# A nanobody against proteasome chaperone 4

The nanobody covered a mixed surface on proteasome chaperone 4 from Nakaseomyces: an N-terminal strand, the turn that follows it, an acidic loop and one face of a C-terminal helix.

Target sequence: MSQIVVDGLLVRVDCDVEDGVKSPISLNLCLSGDEELKSSRLECYYYTIMGRKDDVLGIPLRDTSSDWIRDLARLCATMITKKYNKPCYVTISTVGENNFQASTIPLLAAVKEHVATLVN

Starting nanobody: QVQLQESGGGLVQPGGSLRLSCSASGSISSFKLMGWYRQALGKQRELVANINSGGKASYIDSVKGRFTISRDNAKNMVYLQMNSLKPEDTAVYFCNASTNGYVLIGSPSAYWGQGTQVTVSS

Folding the sequences together gives this model.
Amino acid sequence: MSQIVVDGLLVRVDCDVEDGVKSPISLNLCLSGDEELKSSRLECYYYTIMGRKDDVLGIPLRDTSSDWIRDLARLCATMITKKYNKPCYVTISTVGENNFQASTIPLLAAVKEHVATLVN
Amino acid sequence: QVQLQESGGGLVQPGGSLRLSCSASGSISSFKLMGWYRQALGKQRELVANINSGGKASYIDSVKGRFTISRDNAKNMVYLQMNSLKPEDTAVYFCNASTNGYVLIGSPSAYWGQGTQVTVSS
Repeated sequence: MSQIVVDGLLVRVDCDVEDGVKSPISLNLCLSGDEELKSSRLECYYYTIMGRKDDVLGIPLRDTSSDWIRDLARLCATMITKKYNKPCYVTISTVGENNFQASTIPLLAAVKEHVATLVN
Repeated sequence: QVQLQESGGGLVQPGGSLRLSCSASGSISSFKLMGWYRQALGKQRELVANINSGGKASYIDSVKGRFTISRDNAKNMVYLQMNSLKPEDTAVYFCNASTNGYVLIGSPSAYWGQGTQVTVSS
């Protein structure tokens, strides 16, 4: 479990990597502000696999009304599958309000850095 | 290498004010993100405020309206003006600087000072 800060957004990151050529990478992001006593709510669940000709194929397993959260899940999952040639599951949960938004590029870079410490 | 040095901590009564300062020196001349974190006794380190190189500031809810973060890019300084202090603000305050637009806790791309104690006592 690790923590990312982008703008005023706190993201708790949990990443599971199993041994095996095609074993999936599981990435769980929990978005929160300053609120600690509220339960988390699953917002989005996204799955990617490597397709033909290095295309990444993605399927939302649970959709959300938040375009930003959906795009974040898709981008994280796609990035991980493309980089590691492994299936990827991404969940995004929220604590408190559900209108989270932050700078996407730095957040993706932080996720990439964190996952890189765990794979290999 | 990079060194961060905090100053301005101390003992203050509830409702009082303090101004924290932090200077960054060393081989890195600019940071995309600078900020302040705090750690109360027996608790985990938490974000208080951060500010990017363009001057965009973000605050946790418990300090909004009371604390103001600012920075001087030319001097590699970051400041935290702390008004209307409460006993709950008692903590060690850490300066943070990152060459990225994010902080990943434990990452070598994030730099930390040694901290300055702020005590708000009735």

Residues are numbered sequentially along each chain, not by an antibody scheme. All structures and statements about binding came from prediction, not measurement.

At the outset, binder CDR3 residues V103 and I105 formed backbone hydrogen bonds with the target strand at V5 and Q3, while Y102, L104 and S107 met the target helix between P106 and H114. From CDR2, N50 and S58 reached the target turn at D7 and G8, and framework residues contacted target V5, G8 and D34. Each round applied its replacements to the baseline, the best design up to that point.

## CDR3 along the strand and helix

Round 1 made the replacement S107→H in CDR3, and predicted binding was weaker. The serine had hydrogen-bonded to target E113, whereas histidine bonded to target S2 and H114 and rested against T117. These new contacts apparently did not compensate for the lost bond to the glutamate, and serine was retained.

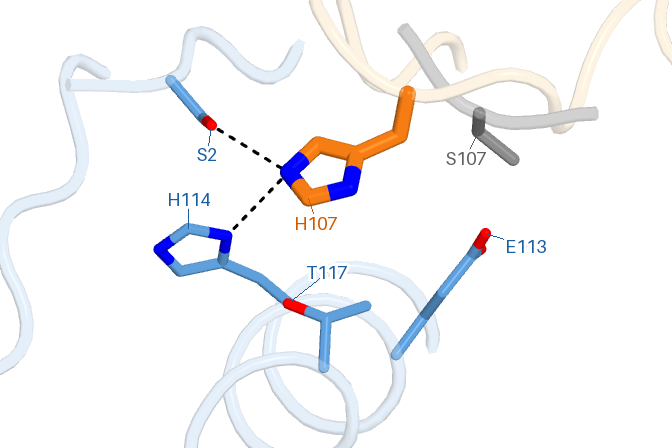
S107→H, with the old side chain in gray, the new in orange, and target S2, E113, H114 and T117 in blue. Throughout, dashed lines are the polar contacts of just the one model drawn; the discussion ignores those that don't recur across predictions.

In round 2, I105→W was predicted to strengthen binding. Tryptophan kept this CDR3 position's backbone bond and packing with target Q3 and also reached V5. Its broad indole ring plausibly covered more of the strand's nonpolar surface without disturbing the backbone pairing. This design became the baseline.

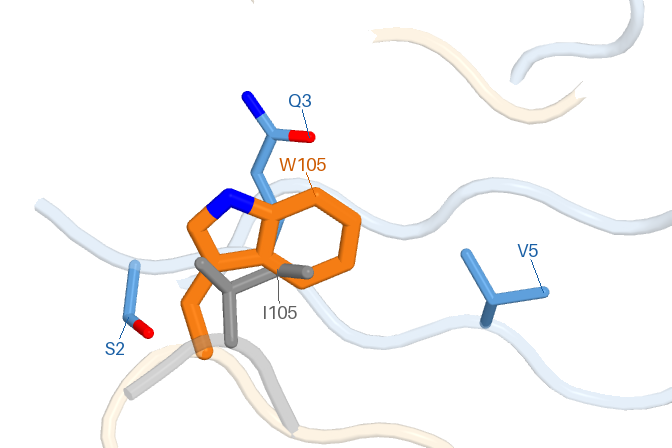
I105→W beside target S2, Q3 and V5.

Round 3 combined Y102→F + S107→Y, with a negative predicted effect. Phenylalanine still lay against target P106, A109 and A110 but lacked the hydroxyl that had bonded to E113. Binder Y107 both bonded to and leaned on that glutamate, and N50 gained packing against target D7. The missing hydroxyl was a possible cause, although the added bulk at 107 could not be excluded.

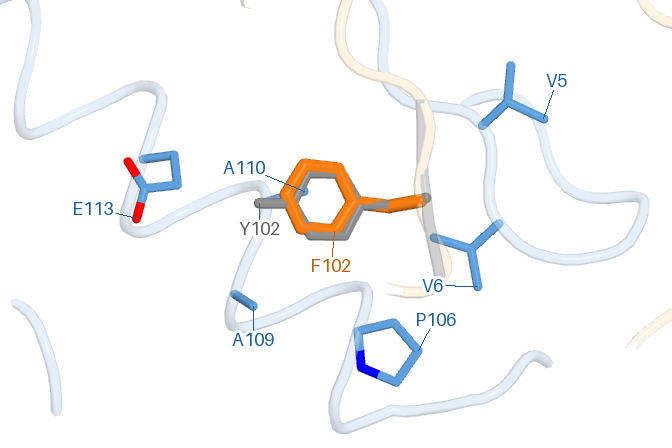
Y102→F with target V5, V6, P106, A109, A110 and E113.

## CDR2 at the turn and CDR3 at the helix

With N50→R + S109→P, the design of round 4 was expected to be a much weaker binder. In the baseline, N50 had bonded to the backbone of target D7, and S109 had only grazed E113. The variant could not be placed reliably on the target. Arginine may have crowded the turn, or proline may have distorted CDR3.

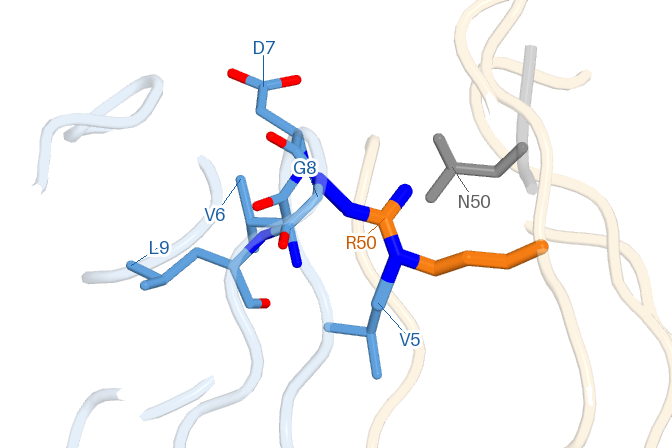
N50→R near target V5, V6, D7, G8 and L9.

L104→K, in round 5, brought a predicted loss. The CDR3 leucine had sat against target I4, E113 and H114, bridging strand and helix, and lysine kept only the I4 contact. Despite the nearby glutamate, this site seemed to suit a branched hydrophobic group better than a flexible, positively charged one.

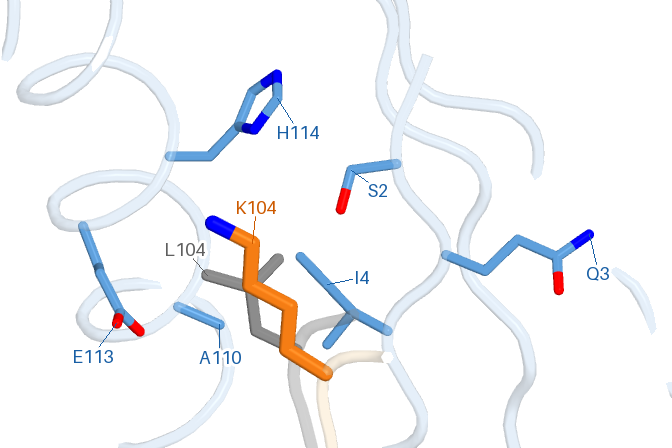
L104→K among target S2, Q3, I4, A110, E113 and H114.

Round 6 introduced S58→H + N100→H, and the predicted effect was positive. In CDR2, H58 extended the serine's contact with target D7 to include G8. In CDR3, position 100 remained at the fringe of target E113, while framework L47 lost its contacts with target V5 and G8. Fuller coverage of the turn was a plausible explanation, but neither replacement was tested alone. Both joined W105 in the baseline.

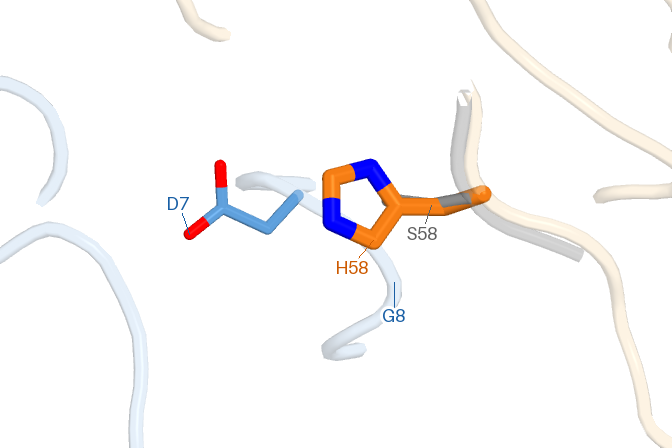
S58→H beside target D7 and G8.

In round 7, H100→K left predicted binding essentially unchanged. Histidine had only brushed target E113, and lysine found no lasting partner, so its positive charge appeared to offer nothing here. The baseline kept H100.

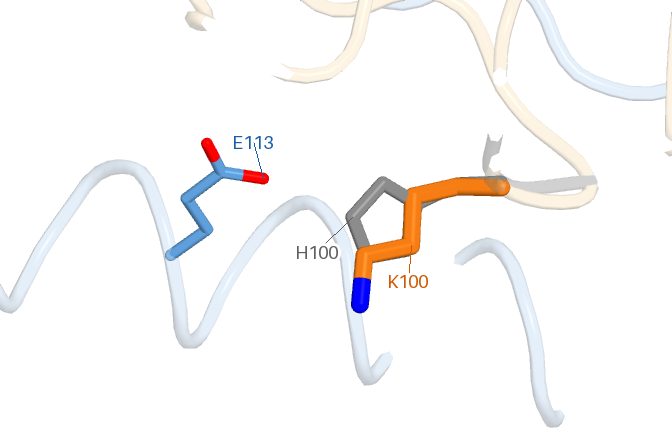
H100→K with target E113.

Round 8 paired H58→K + Y102→V and produced a large predicted loss. No dependable model of the complex emerged, leaving the new contacts unknown. The pair removed both the ring covering target D7 and G8 and the ring lying along the target helix, and either removal could have contributed.

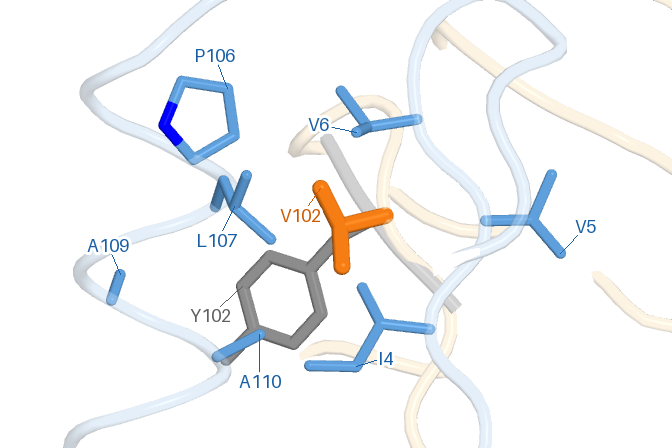
Y102→V with target I4, V5, V6, P106, L107, A109 and A110.

After H100→F + V103→I in round 9, predicted binding was much weaker. Binder I103 preserved the backbone bond to target V5, and F100 gave up only a marginal contact with E113. The contacts did not explain a loss of this size, which could not be assigned to either replacement.

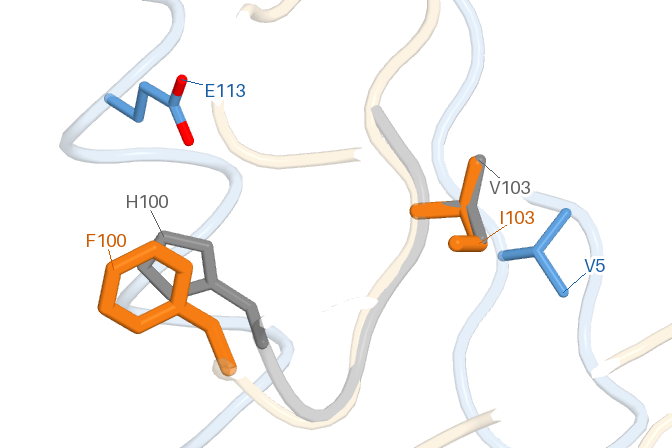
H100→F + V103→I with target V5 and E113.

Round 10 tested Y102→S alone, which was predicted to weaken binding greatly. Serine touched target V6 and P106 and bonded to the P106 backbone, and binder L47 regained contact with target V5. However, the tyrosine's packing against A109 and A110 and its bond to E113 were gone. A small polar residue was probably too short to span the helix face.

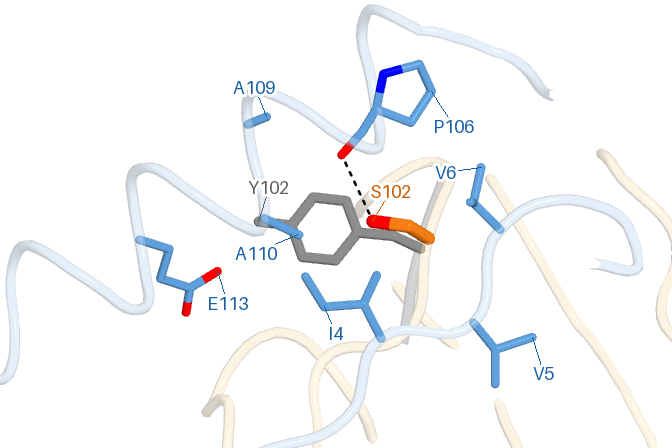
Y102→S among target I4, V5, V6, P106, A109, A110 and E113.

The predicted effect of H58→N in round 11 was neutral. Asparagine lay against target D7 and G8 as histidine had, suggesting that a medium-sized polar side chain could cover the turn without an aromatic ring. H58 stayed in the baseline.

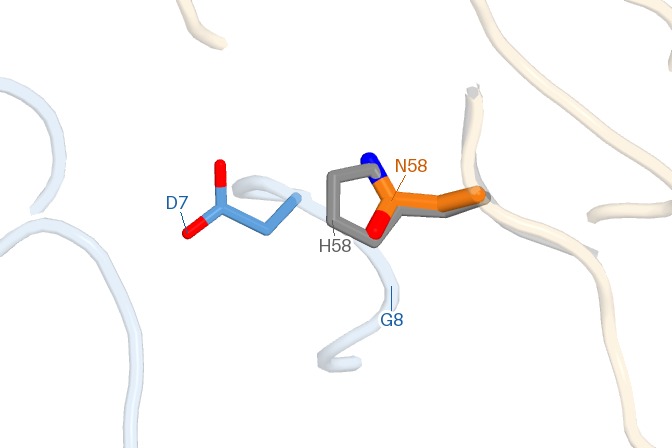
H58→N beside target D7 and G8.

## The turn backbone and the margins of CDR3

In round 12, N50→M was predicted to weaken binding. Methionine exchanged the hydrogen bond to the target D7 backbone for packing against V5 and D7. Binder H58 picked up a bond to that backbone and L47 met target G8, but W105 lost contact with V5. Nonpolar packing seemed a poor substitute for the asparagine amide.

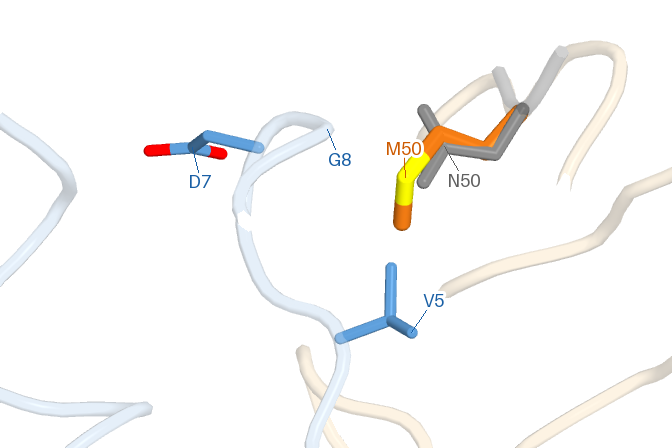
N50→M with target V5, D7 and G8.

S109→I followed in round 13, and the design was expected to be a weaker binder. Both the old and the new CDR3 side chain made only glancing contact with target E113, so the contacts offered no reason for the difference. Serine was kept.

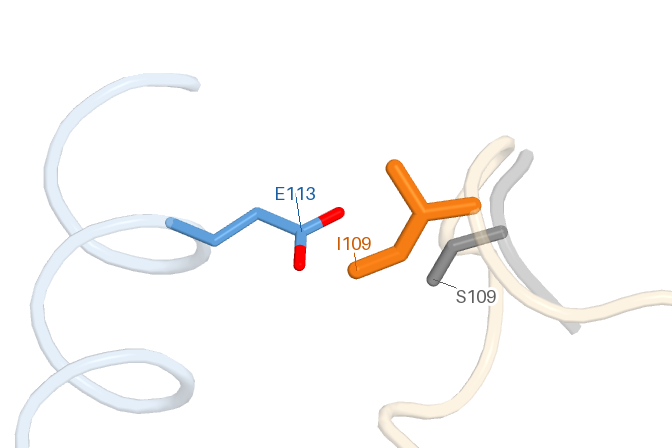
S109→I near target E113.

Round 14 made the replacement N50→L, with a strongly negative predicted effect. Leucine resembles asparagine in size, but its side chain cannot form hydrogen bonds. It lost the link to the target D7 backbone and scarcely reached V5 and G8. Together with the methionine result, this pointed to a need for polar chemistry at binder position 50.

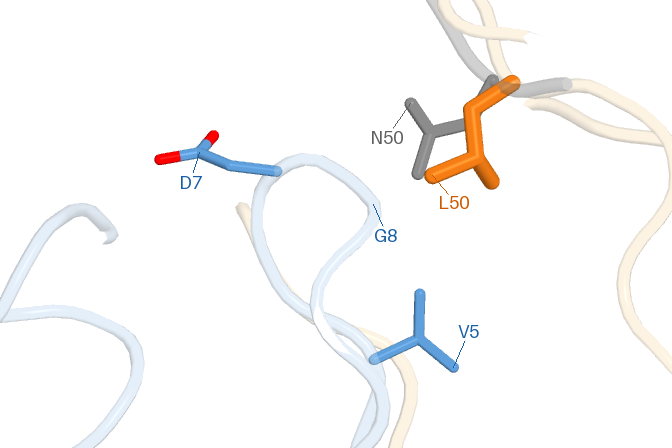
N50→L beside target V5, D7 and G8.

For V103→A + S109→R in round 15, the predicted loss was large. Binder A103 kept the backbone bond to target V5, and R109 formed a salt bridge with E113, so the contacts alone did not account for the outcome. Alanine favors strand conformations less than valine does and may have loosened CDR3, though arginine could also have been responsible.

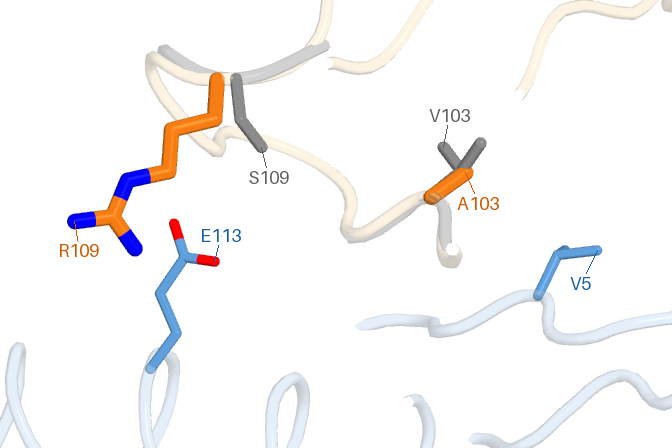
V103→A + S109→R with target V5 and E113.

G101→R, in round 16, made no appreciable difference to predicted binding. The CDR3 glycine had been at the edge of target V6 and P106. Arginine settled against P106 and bonded to target S103, while binder S62 gained a backbone bond to target D34. The cost of ordering a long side chain may have offset these additions, and the replacement was not adopted.

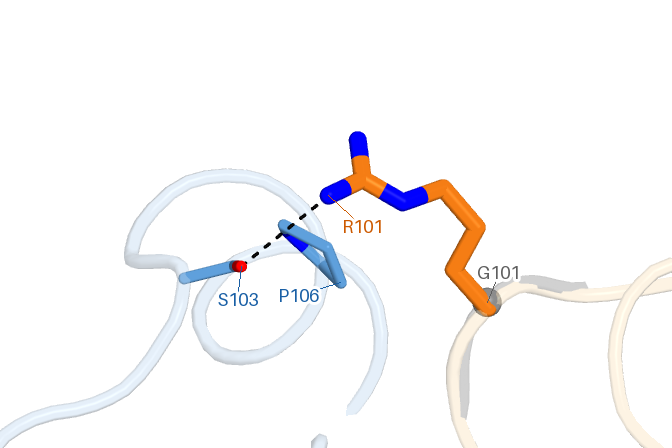
G101→R beside target S103 and P106.

With G101→S in round 17, predicted binding remained level with the baseline. Serine made firmer contact with target P106 than glycine had. The position therefore appeared to accept both short and long side chains without benefiting from them, and glycine remained.

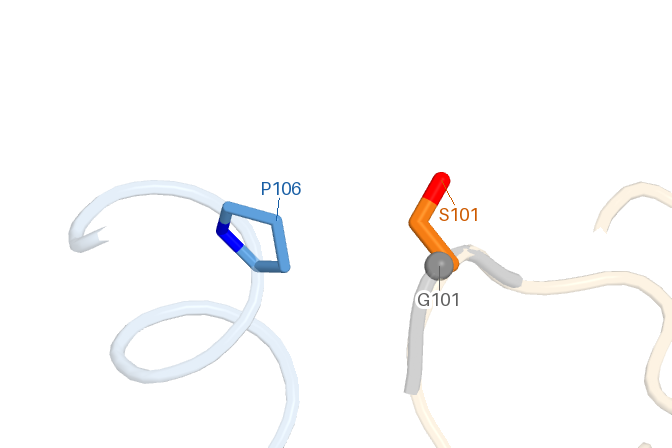
G101→S next to target P106.

Round 18 combined N50→P + S107→D, and predicted binding was far weaker. The complex could not be modelled with confidence. Proline lacks the amide side chain that had bonded to target D7, and aspartate would put a negative charge near target E113. Either change might have disrupted the interface.

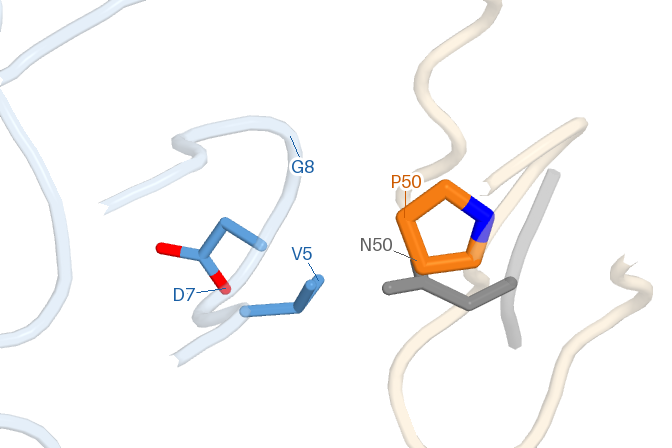
N50→P with target V5, D7 and G8.

## The interface as a whole

The best design was the baseline established in round 6. It carried S58→H + N100→H + I105→W, had a confidently modelled interface and was expected to be a stronger binder than the starting nanobody.

Final nanobody: QVQLQESGGGLVQPGGSLRLSCSASGSISSFKLMGWYRQALGKQRELVANINSGGKAHYIDSVKGRFTISRDNAKNMVYLQMNSLKPEDTAVYFCNASTHGYVLWGSPSAYWGQGTQVTVSS

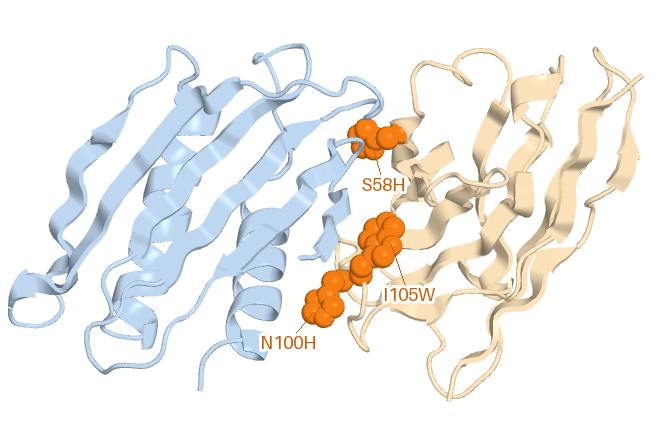
The final complex, with the target in pale blue, the binder in pale orange and the side chains that differ from the start as orange spheres.

The predictions favored a binder that engaged the target's strand, helix and turn together. Along the strand, this meant backbone pairing through binder positions 103 and 105, with a large aromatic side chain at 105 reaching target V5. Valine remained the safest choice at 103, although its alternatives were tested only in pairs. Against the helix, the preferred binder residues were tyrosine at 102, offering both a ring and a hydroxyl, hydrophobic leucine at 104, and a small hydrogen-bonding serine at 107 facing target E113. At the turn, the predictions favored asparagine at binder position 50, bonded to the target backbone, and accepted histidine or asparagine at 58.

Binder position 101 tolerated both replacements tried, and 100 tolerated lysine, but no design that altered S109 matched its baseline. The predictions argued against nonpolar residues at 50, a small side chain at 102, lysine at 104 and histidine at 107. More generally, they disfavored giving up the existing hydrogen bonds to target D7 and E113, even when new contacts formed in their place.